The target is a DUF3558 domain-containing protein from Goodfellowiella coeruleoviolacea.

Target sequence: MATRKATDGYEVCTLLSKDELQRVVGGTFTNDPAGSGFCILQTKDPYQVVSLIVTVLDDETKAKGEQTTVGGNTAYQVVDEDGACDLHVMLTDDPKAFINTLDAGVAVISGGGDACEGARKLAEAVFAKLPNA

Starting nanobody, numbered sequentially along the chain: QVQLVESGGGLVQSGDSLRLSCTASGRIDGNYLMGWYRQAPGKRRELVADIFNFNLTNYADSVKGRFTISRDNTKDTVYLQMNSLKPEDTAVYYCNAFRIRRGIDYWGKGTQVTVSS

Backbone model:
């Protein structure tokens, strides 16, 4: 764990501007970043679904994930049966913290692209914008 | 394939409450973003509220504090509790299920809500 990050006090969907998000994941967004609980966005050319959620890392994800790092913190990369890719980035190592993880996910529906490359770029860019704890 | 059936619409007076229900014919798991949309005559369809992973919610600004979306973990049913209804809430309300891993939308046929002043 290089840096503890805040797990609340911000809106995960608007940490980056629309232009910054498009540069990171590619495509053209067909909806605007909004909301306070989670972020689910879509692009065209390629058609992607992009997700950002601050949540709890469950034991199954930890067990099946490929361990890596994002921003120097422990992270777990998970690819599902449809090829969607998520980076689960640990935000805190405080054992008393319930919400502890950023889940940055990309699903490439059509038009080509590397879901895991997109998810990693998304995770790194969002993590860099998170307030320190 | 998922089929969605809305119920609970009707004619009410300003200040009244209504509860909409949306029942899915297929299994709805955590990979679905479930939502309520509404469309008034001559207006674009707009998001009212959505819920992801059973408990993560977003609301349109116009309904925050008045509407609550919820989901029954044991049933394939999503609810919209609408309190302090205003004439401006008059619309057809549609249920949506969006499977985020495949980018597939399913829509209900809608239920009419009419709020008289």
């Amino acid at each position: 764990m290089a840096t503890r990050k805040a797990t609340d006090g911000y809106e995960v969907c608007t940490l980056l501007s629309k232009d910054e998000l498009q540069r990171v994941v590619g495509g053209t967004f067909t909806n605007d970043p909004a909301g306070s609980g989670f972020c689910i966005l879509q692009t065209k050319d390629p058609y992607q679904v992009v997700s950002l959620i601050v949540t709890v890392l469950d034991d199954e994800t930890k067990a099946k994930g490929e361990q890596t790092t994002v921003g120097g913190n422990t992270a777990y990369q998970v690819v599902d049966e449809d090829g969607a890719c998520d980076l689960h980035v640990m935000l805190t190592d405080d054992p008393k913290a319930f919400i502890n993880t950023l889940d940055a996910g990309v699903a490439v529906i059509s038009g080509g692209g590397d879901a895991c490359e997109g998810a990693r770029k998304l995770a790194e860019a969002v993590f860099a914008k998170l307030p320190n704890a | 394939q998922v089929q969605l059936v809305e119920s609970g619409g009707g004619l009410v007076q300003s200040g009244d409450s209504l509860r909409l229900s949306c029942t899915a014919s297929g299994r709805i798991d955590g990979n679905y973003l479930m939502g309520w949309y509404r469309q008034a005559p001559g207006k674009r369809r707009e998001l009212v509220a959505d819920i992801f992973n059973f408990n993560l919610t977003n609301y349109a600004d116009s309904v925050k504090g008045r509407f609550t979306i919820s989901r029954d973990n044991t049933k394939d049913t999503v609810y919209l509790q609408m309190n302090s209804l205003k004439p401006e809430d008059t619309a057809v309300y549609y249920c949506n299920a969006f499977r985020i891993r495949r980018g597939i939308d399913y829509w209900g046929k809608g239920t009419q809500v009419t709020v008289s002043s």

Nothing here was measured: all structures and binding effects are computed predictions.

## Candidate 1: F98K + G103A

In the binder's CDR3, F98 rests against target Q42 and V49, while G103 forms a backbone hydrogen bond to target Y47. With F98K + G103A, predicted binding falls far below that of the starting design, which remains our template. No reliable pose emerges. Trading an aromatic ring for a charge could be costly, as could stiffening a glycine, but the pair cannot be separated.

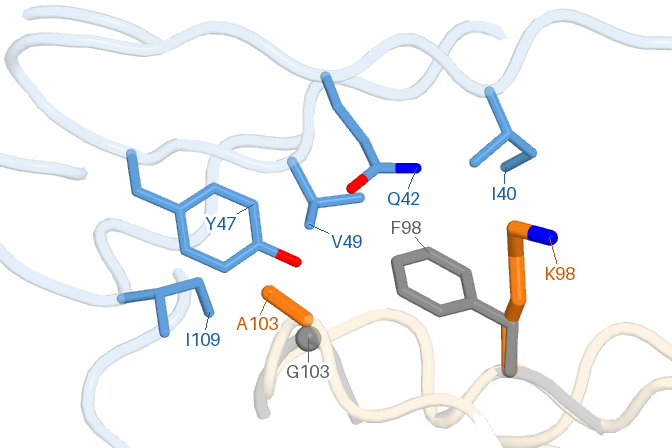
F98K + G103A laid onto the template's pose near target Q42, Y47 and V49, with old side chains gray, new ones orange and target residues blue. In every panel, a dashed line is a polar contact in that particular model; a bond that most other predictions lack is treated as absent in the text.

## Candidate 2: R101K

Binder R101, also in CDR3, forms salt bridges with target D80 and D86 and leans on A84. R101K is predicted to weaken binding sharply, and the binder cannot be placed with confidence. Lysine keeps the charge but offers fewer hydrogen bonds, which may matter in this template.

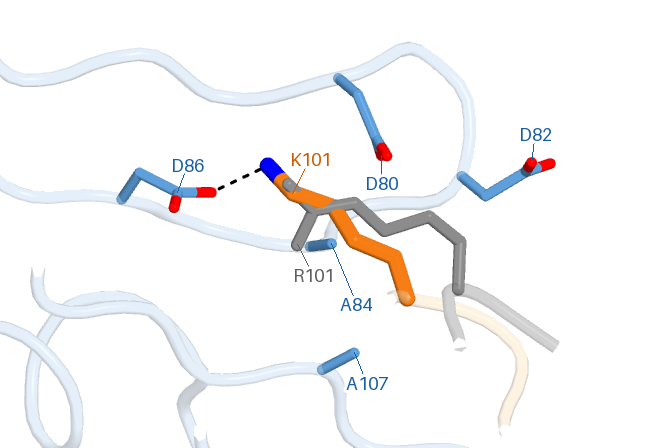
R101K near target D80, A84 and D86.

## Candidate 3: I100P + R101S

Binder I100 lies against target I40, next to the salt-bridging R101. For the I100P + R101S variant, predicted binding strength shrinks greatly. The pose is uncertain. Proline constrains the loop and serine removes the charge, so either could be responsible.

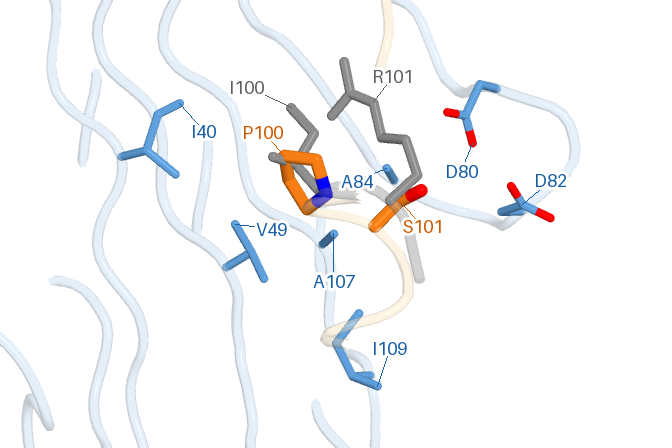
I100P + R101S laid onto the template's pose near target I40, D80 and A84.

## Candidate 4: T57L + R101A

Binder T57 in CDR2 grazes target G37 and F38, and R101 holds the target's aspartates. For predicted binding, T57L + R101A is harmful. The binder adopts a different pose, with L57 making no consistent contact and A101 only brushing target V49, S51, I53 and D86. The lost salt bridges are a plausible cause, though T57L may contribute.

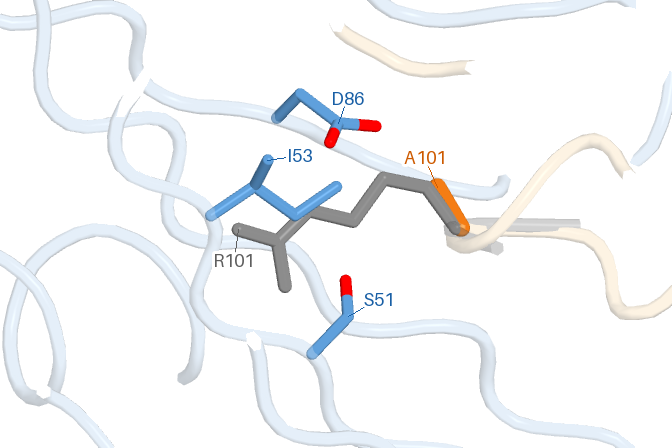
R101A near target S51, I53 and D86, with the old binder laid onto the new pose.

## Candidate 5: I100M + R101Q

Binder I100 covers target I40, and R101 pairs with target D80 and D86. I100M + R101Q probably makes a much worse binder. No dependable pose is found. Glutamine cannot form a salt bridge, and flexible methionine may fit less snugly than isoleucine.

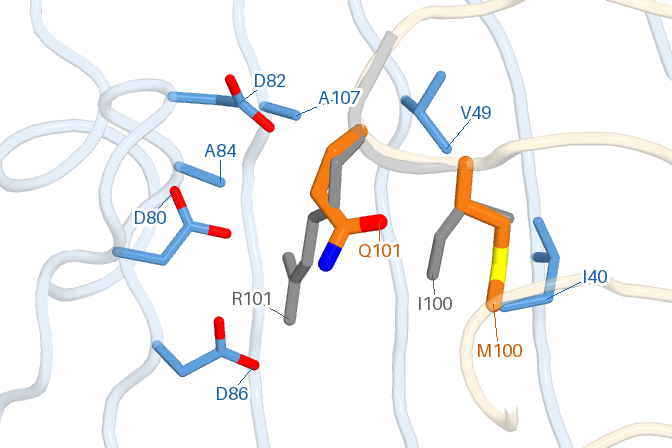
I100M + R101Q laid onto the template's pose near target I40, D80 and D86.

## Candidate 6: D50Q + N58H

Binder D50 skims target F38, while N58 in CDR2 sits against it. With D50Q + N58H, the binder likely ranks above the template, and it becomes the new template. Q50 still only skims F38, but H58 meets target A34 and S36 as well as F38. The histidine ring may cover this loop better, although neither mutation is tested alone.

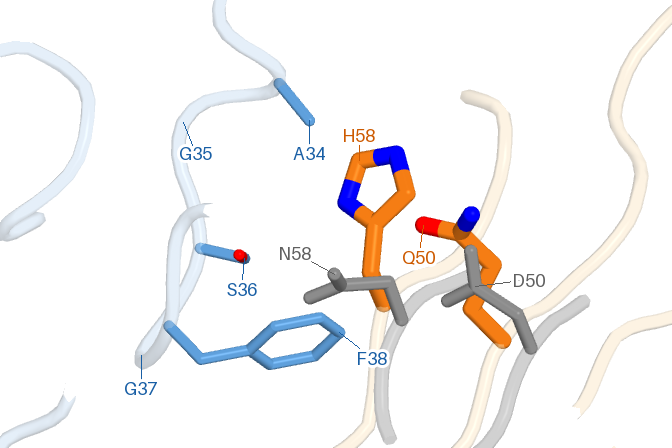
D50Q + N58H near target A34, S36 and F38.

## Candidate 7: F98V + R101K

In this template, binder F98 contacts target I40, Q42 and V49, and R101 still bridges D80 and D86. F98V + R101K is expected to weaken binding severely. The pose becomes unreliable. Valine may be too small to span that surface, but the lysine complicates the reading.

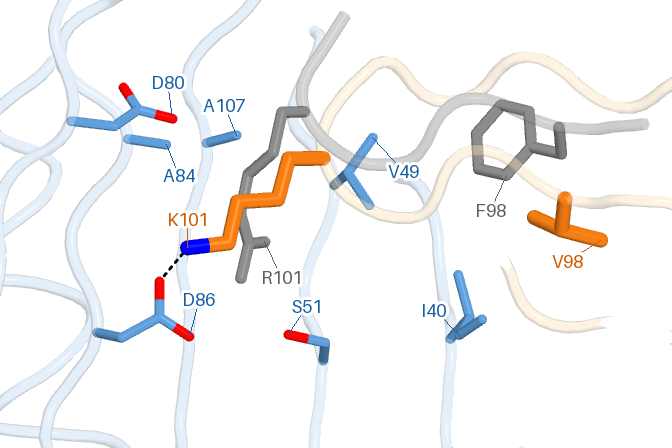
F98V + R101K near target I40, V49, D80 and D86.

## Candidate 8: I100L

Binder I100 presses on target I40. For the I100L variant, computed binding strength declines. Leucine touches the same residue, so the contacts do not explain the loss. Isoleucine's branching close to the backbone may suit the loop better.

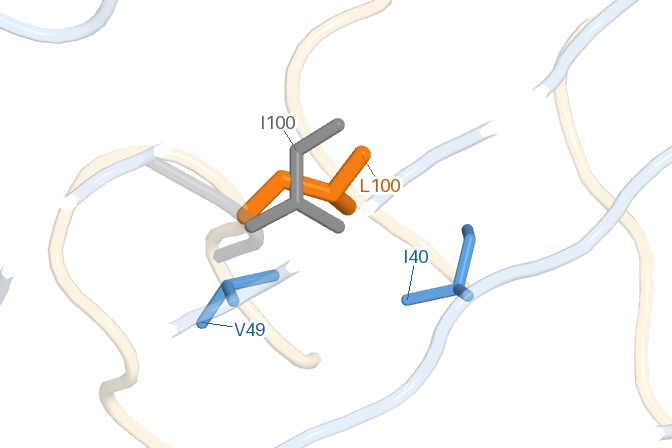
I100L near target I40 and V49.

## Candidate 9: R99F

Binder R99 in CDR3 makes only glancing contact with target D82. For predicted binding, R99F is inconsequential, and the template stays. F99 finds no lasting partner, which suggests that this side chain contributes little directly.

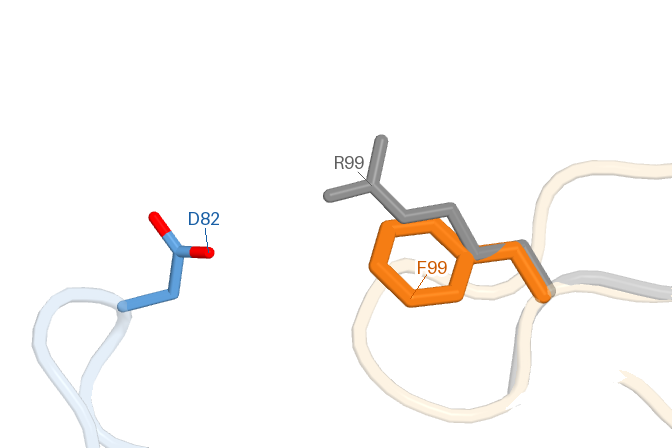
R99F near target D82.

## Candidate 10: L33P

Binder L33 in CDR1 nestles against target F38 and I40. L33P probably gives a far weaker binder. No trustworthy pose results. Proline may lose leucine's fit to this hydrophobic patch and also distort the backbone.

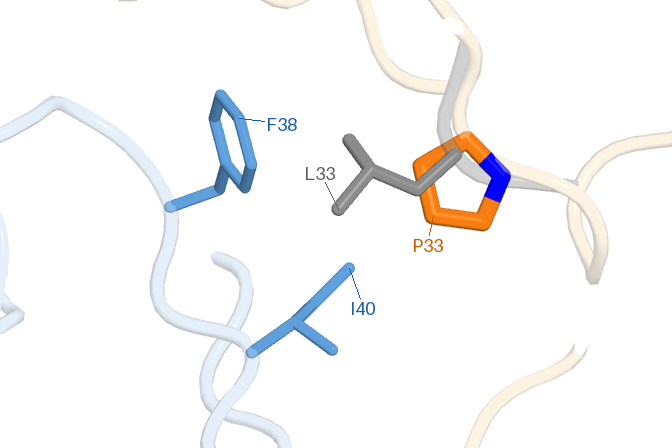
L33P laid onto the template's pose near target F38 and I40.

## Candidate 11: L56E + G103F

Binder L56 in CDR2 leans on target F38, and G103 hydrogen bonds to target Y47. With L56E + G103F, the binder likely ranks far below the template. Its placement is uncertain. Glutamate removes a hydrophobic contact, while phenylalanine may crowd the close backbone approach to Y47; either could explain the drop.

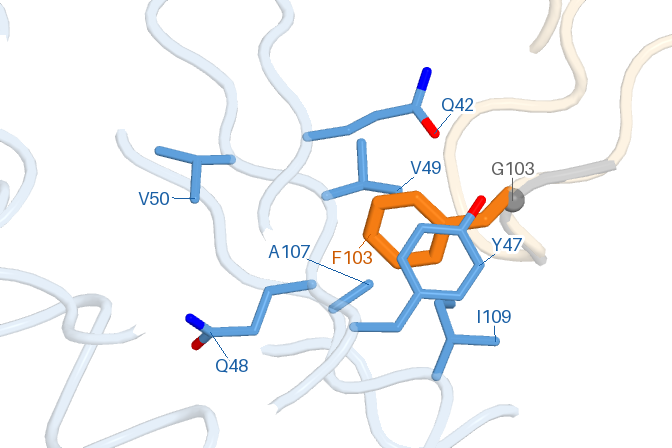
G103F laid onto the template's pose near target Q42, Y47 and V49.

## Candidate 12: Q50E

Binder Q50 lightly touches target F38. Q50E leaves predicted binding about as it is, so Q50 is kept. E50 makes fuller contact with F38 to no evident benefit. Tolerance of this charge hints that removing the charge of D50 was not the source of the earlier gain.

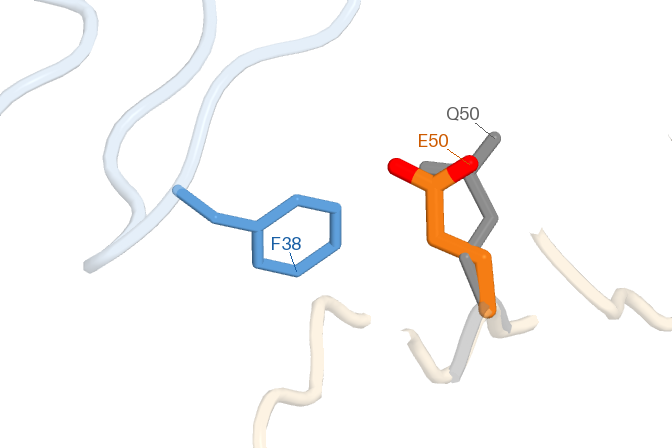
Q50E near target F38.

## Candidate 13: Q50Y + F98W

Binder Q50 borders target F38, and F98 spans target I40, Q42 and V49. For the Q50Y + F98W variant, expected binding strength drops steeply. No convincing pose is found. Both replacements are bulkier, and either might keep the surfaces from closing.

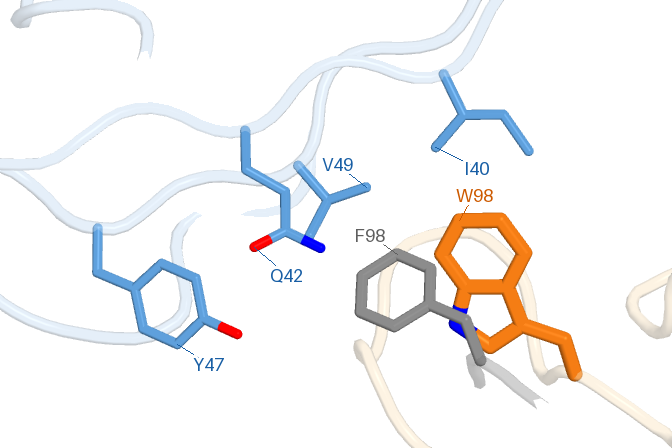
F98W near target I40, Q42, Y47 and V49.

## Candidate 14: L33Y

Binder L33 fits against target F38 and I40. For predicted binding, L33Y is very harmful. The binder has no well-defined placement. Since both proline and the larger tyrosine fare badly, this spot seems to favor leucine's size and shape.

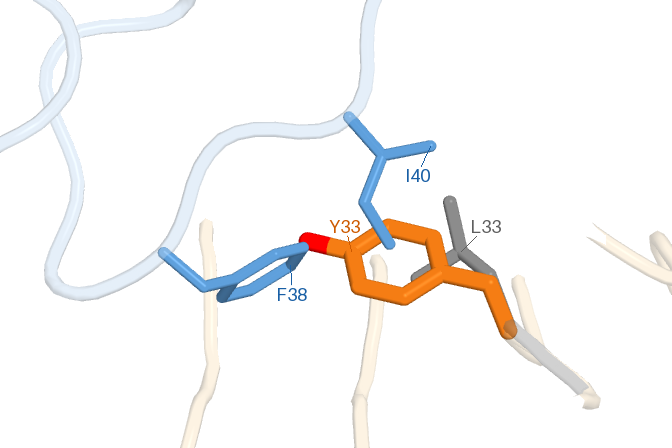
L33Y laid onto the template's pose near target F38 and I40.

## Candidate 15: R101K

Binder R101 bridges target D80 and D86 in a template that now carries D50Q + N58H. Here R101K probably makes a better binder, and it is carried forward. K101 keeps the salt bridge to D86 but not to D80.

The contacts do not explain the gain, or the reversal from candidate 2. Perhaps D50Q + N58H steadies the pose enough to accommodate lysine. Candidate 7 differs from this design only by F98V, so its large predicted loss points to the valine.

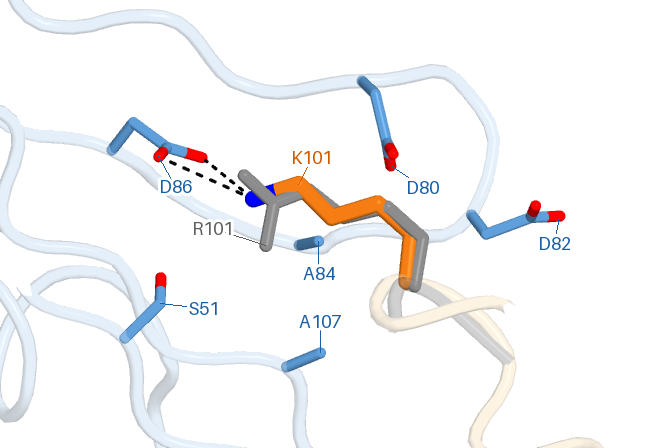
R101K near target D80, A84 and D86.

## Candidate 16: N53L + R99H

Neither binder N53 in CDR2 nor R99 in CDR3 holds a consistent contact in the current template. With N53L + R99H, the binder likely ranks above that template, and both are kept. Binder L53 just reaches target I53, while H99 has no regular partner. A little extra hydrophobic contact may help, but the mutations share the credit.

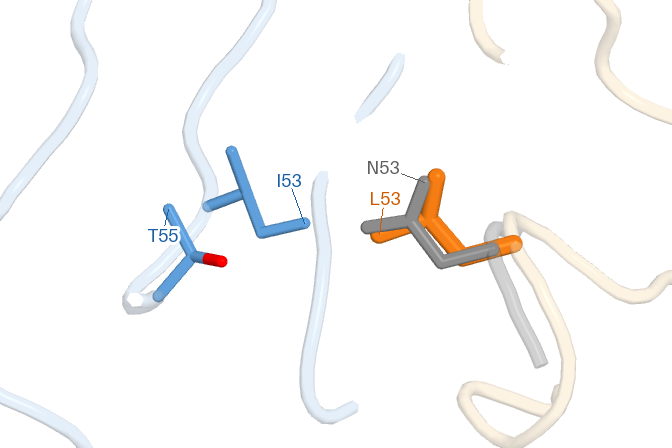
N53L near target I53 and T55.

## What the target asks of a binder

The best design carries D50Q + N53L + N58H + R99H + R101K. It has a confidently modelled interface and is predicted to bind far better than the starting nanobody.

Final sequence: QVQLVESGGGLVQSGDSLRLSCTASGRIDGNYLMGWYRQAPGKRRELVAQIFLFNLTHYADSVKGRFTISRDNTKDTVYLQMNSLKPEDTAVYYCNAFHIKRGIDYWGKGTQVTVSS

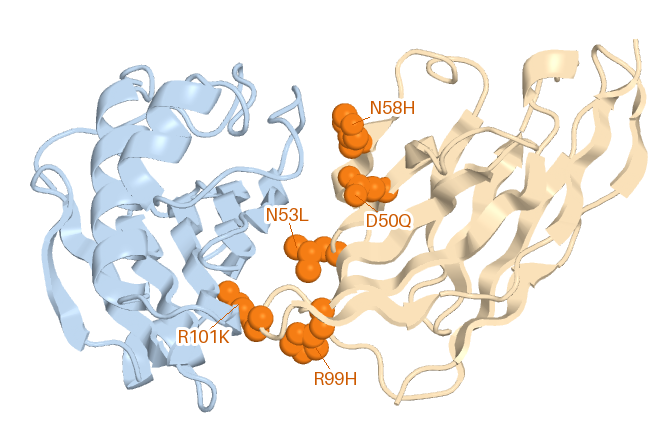
The final complex, with the target pale blue, the binder pale orange and side chains that differ from the start as orange spheres.

The predictions favor close-fitting hydrophobic and ring-shaped side chains around target F38 and I40. Binder L33, F52, L56 and H58 surround F38, with F52 also reaching target I53. Isoleucine is preferred to leucine at binder position 100, against target I40, and phenylalanine suits position 98, across target I40, Q42 and V49.

They also favor positive charge facing the target's acidic residues: binder K101 pairs with D86, and R102, never varied, with E81 and D82. Lysine beats arginine at 101 only with D50Q + N58H present. Glycine at binder position 103 retains the backbone hydrogen bond to target Y47, while positions 50 and 99 tolerate some variation.

The predictions argue against proline or tyrosine at binder position 33 and valine at 98. Uncharged residues at 101, glutamate at 56, tyrosine at 50, lysine or tryptophan at 98, proline or methionine at 100 and replacements for G103 also look risky, though each is seen only alongside another mutation.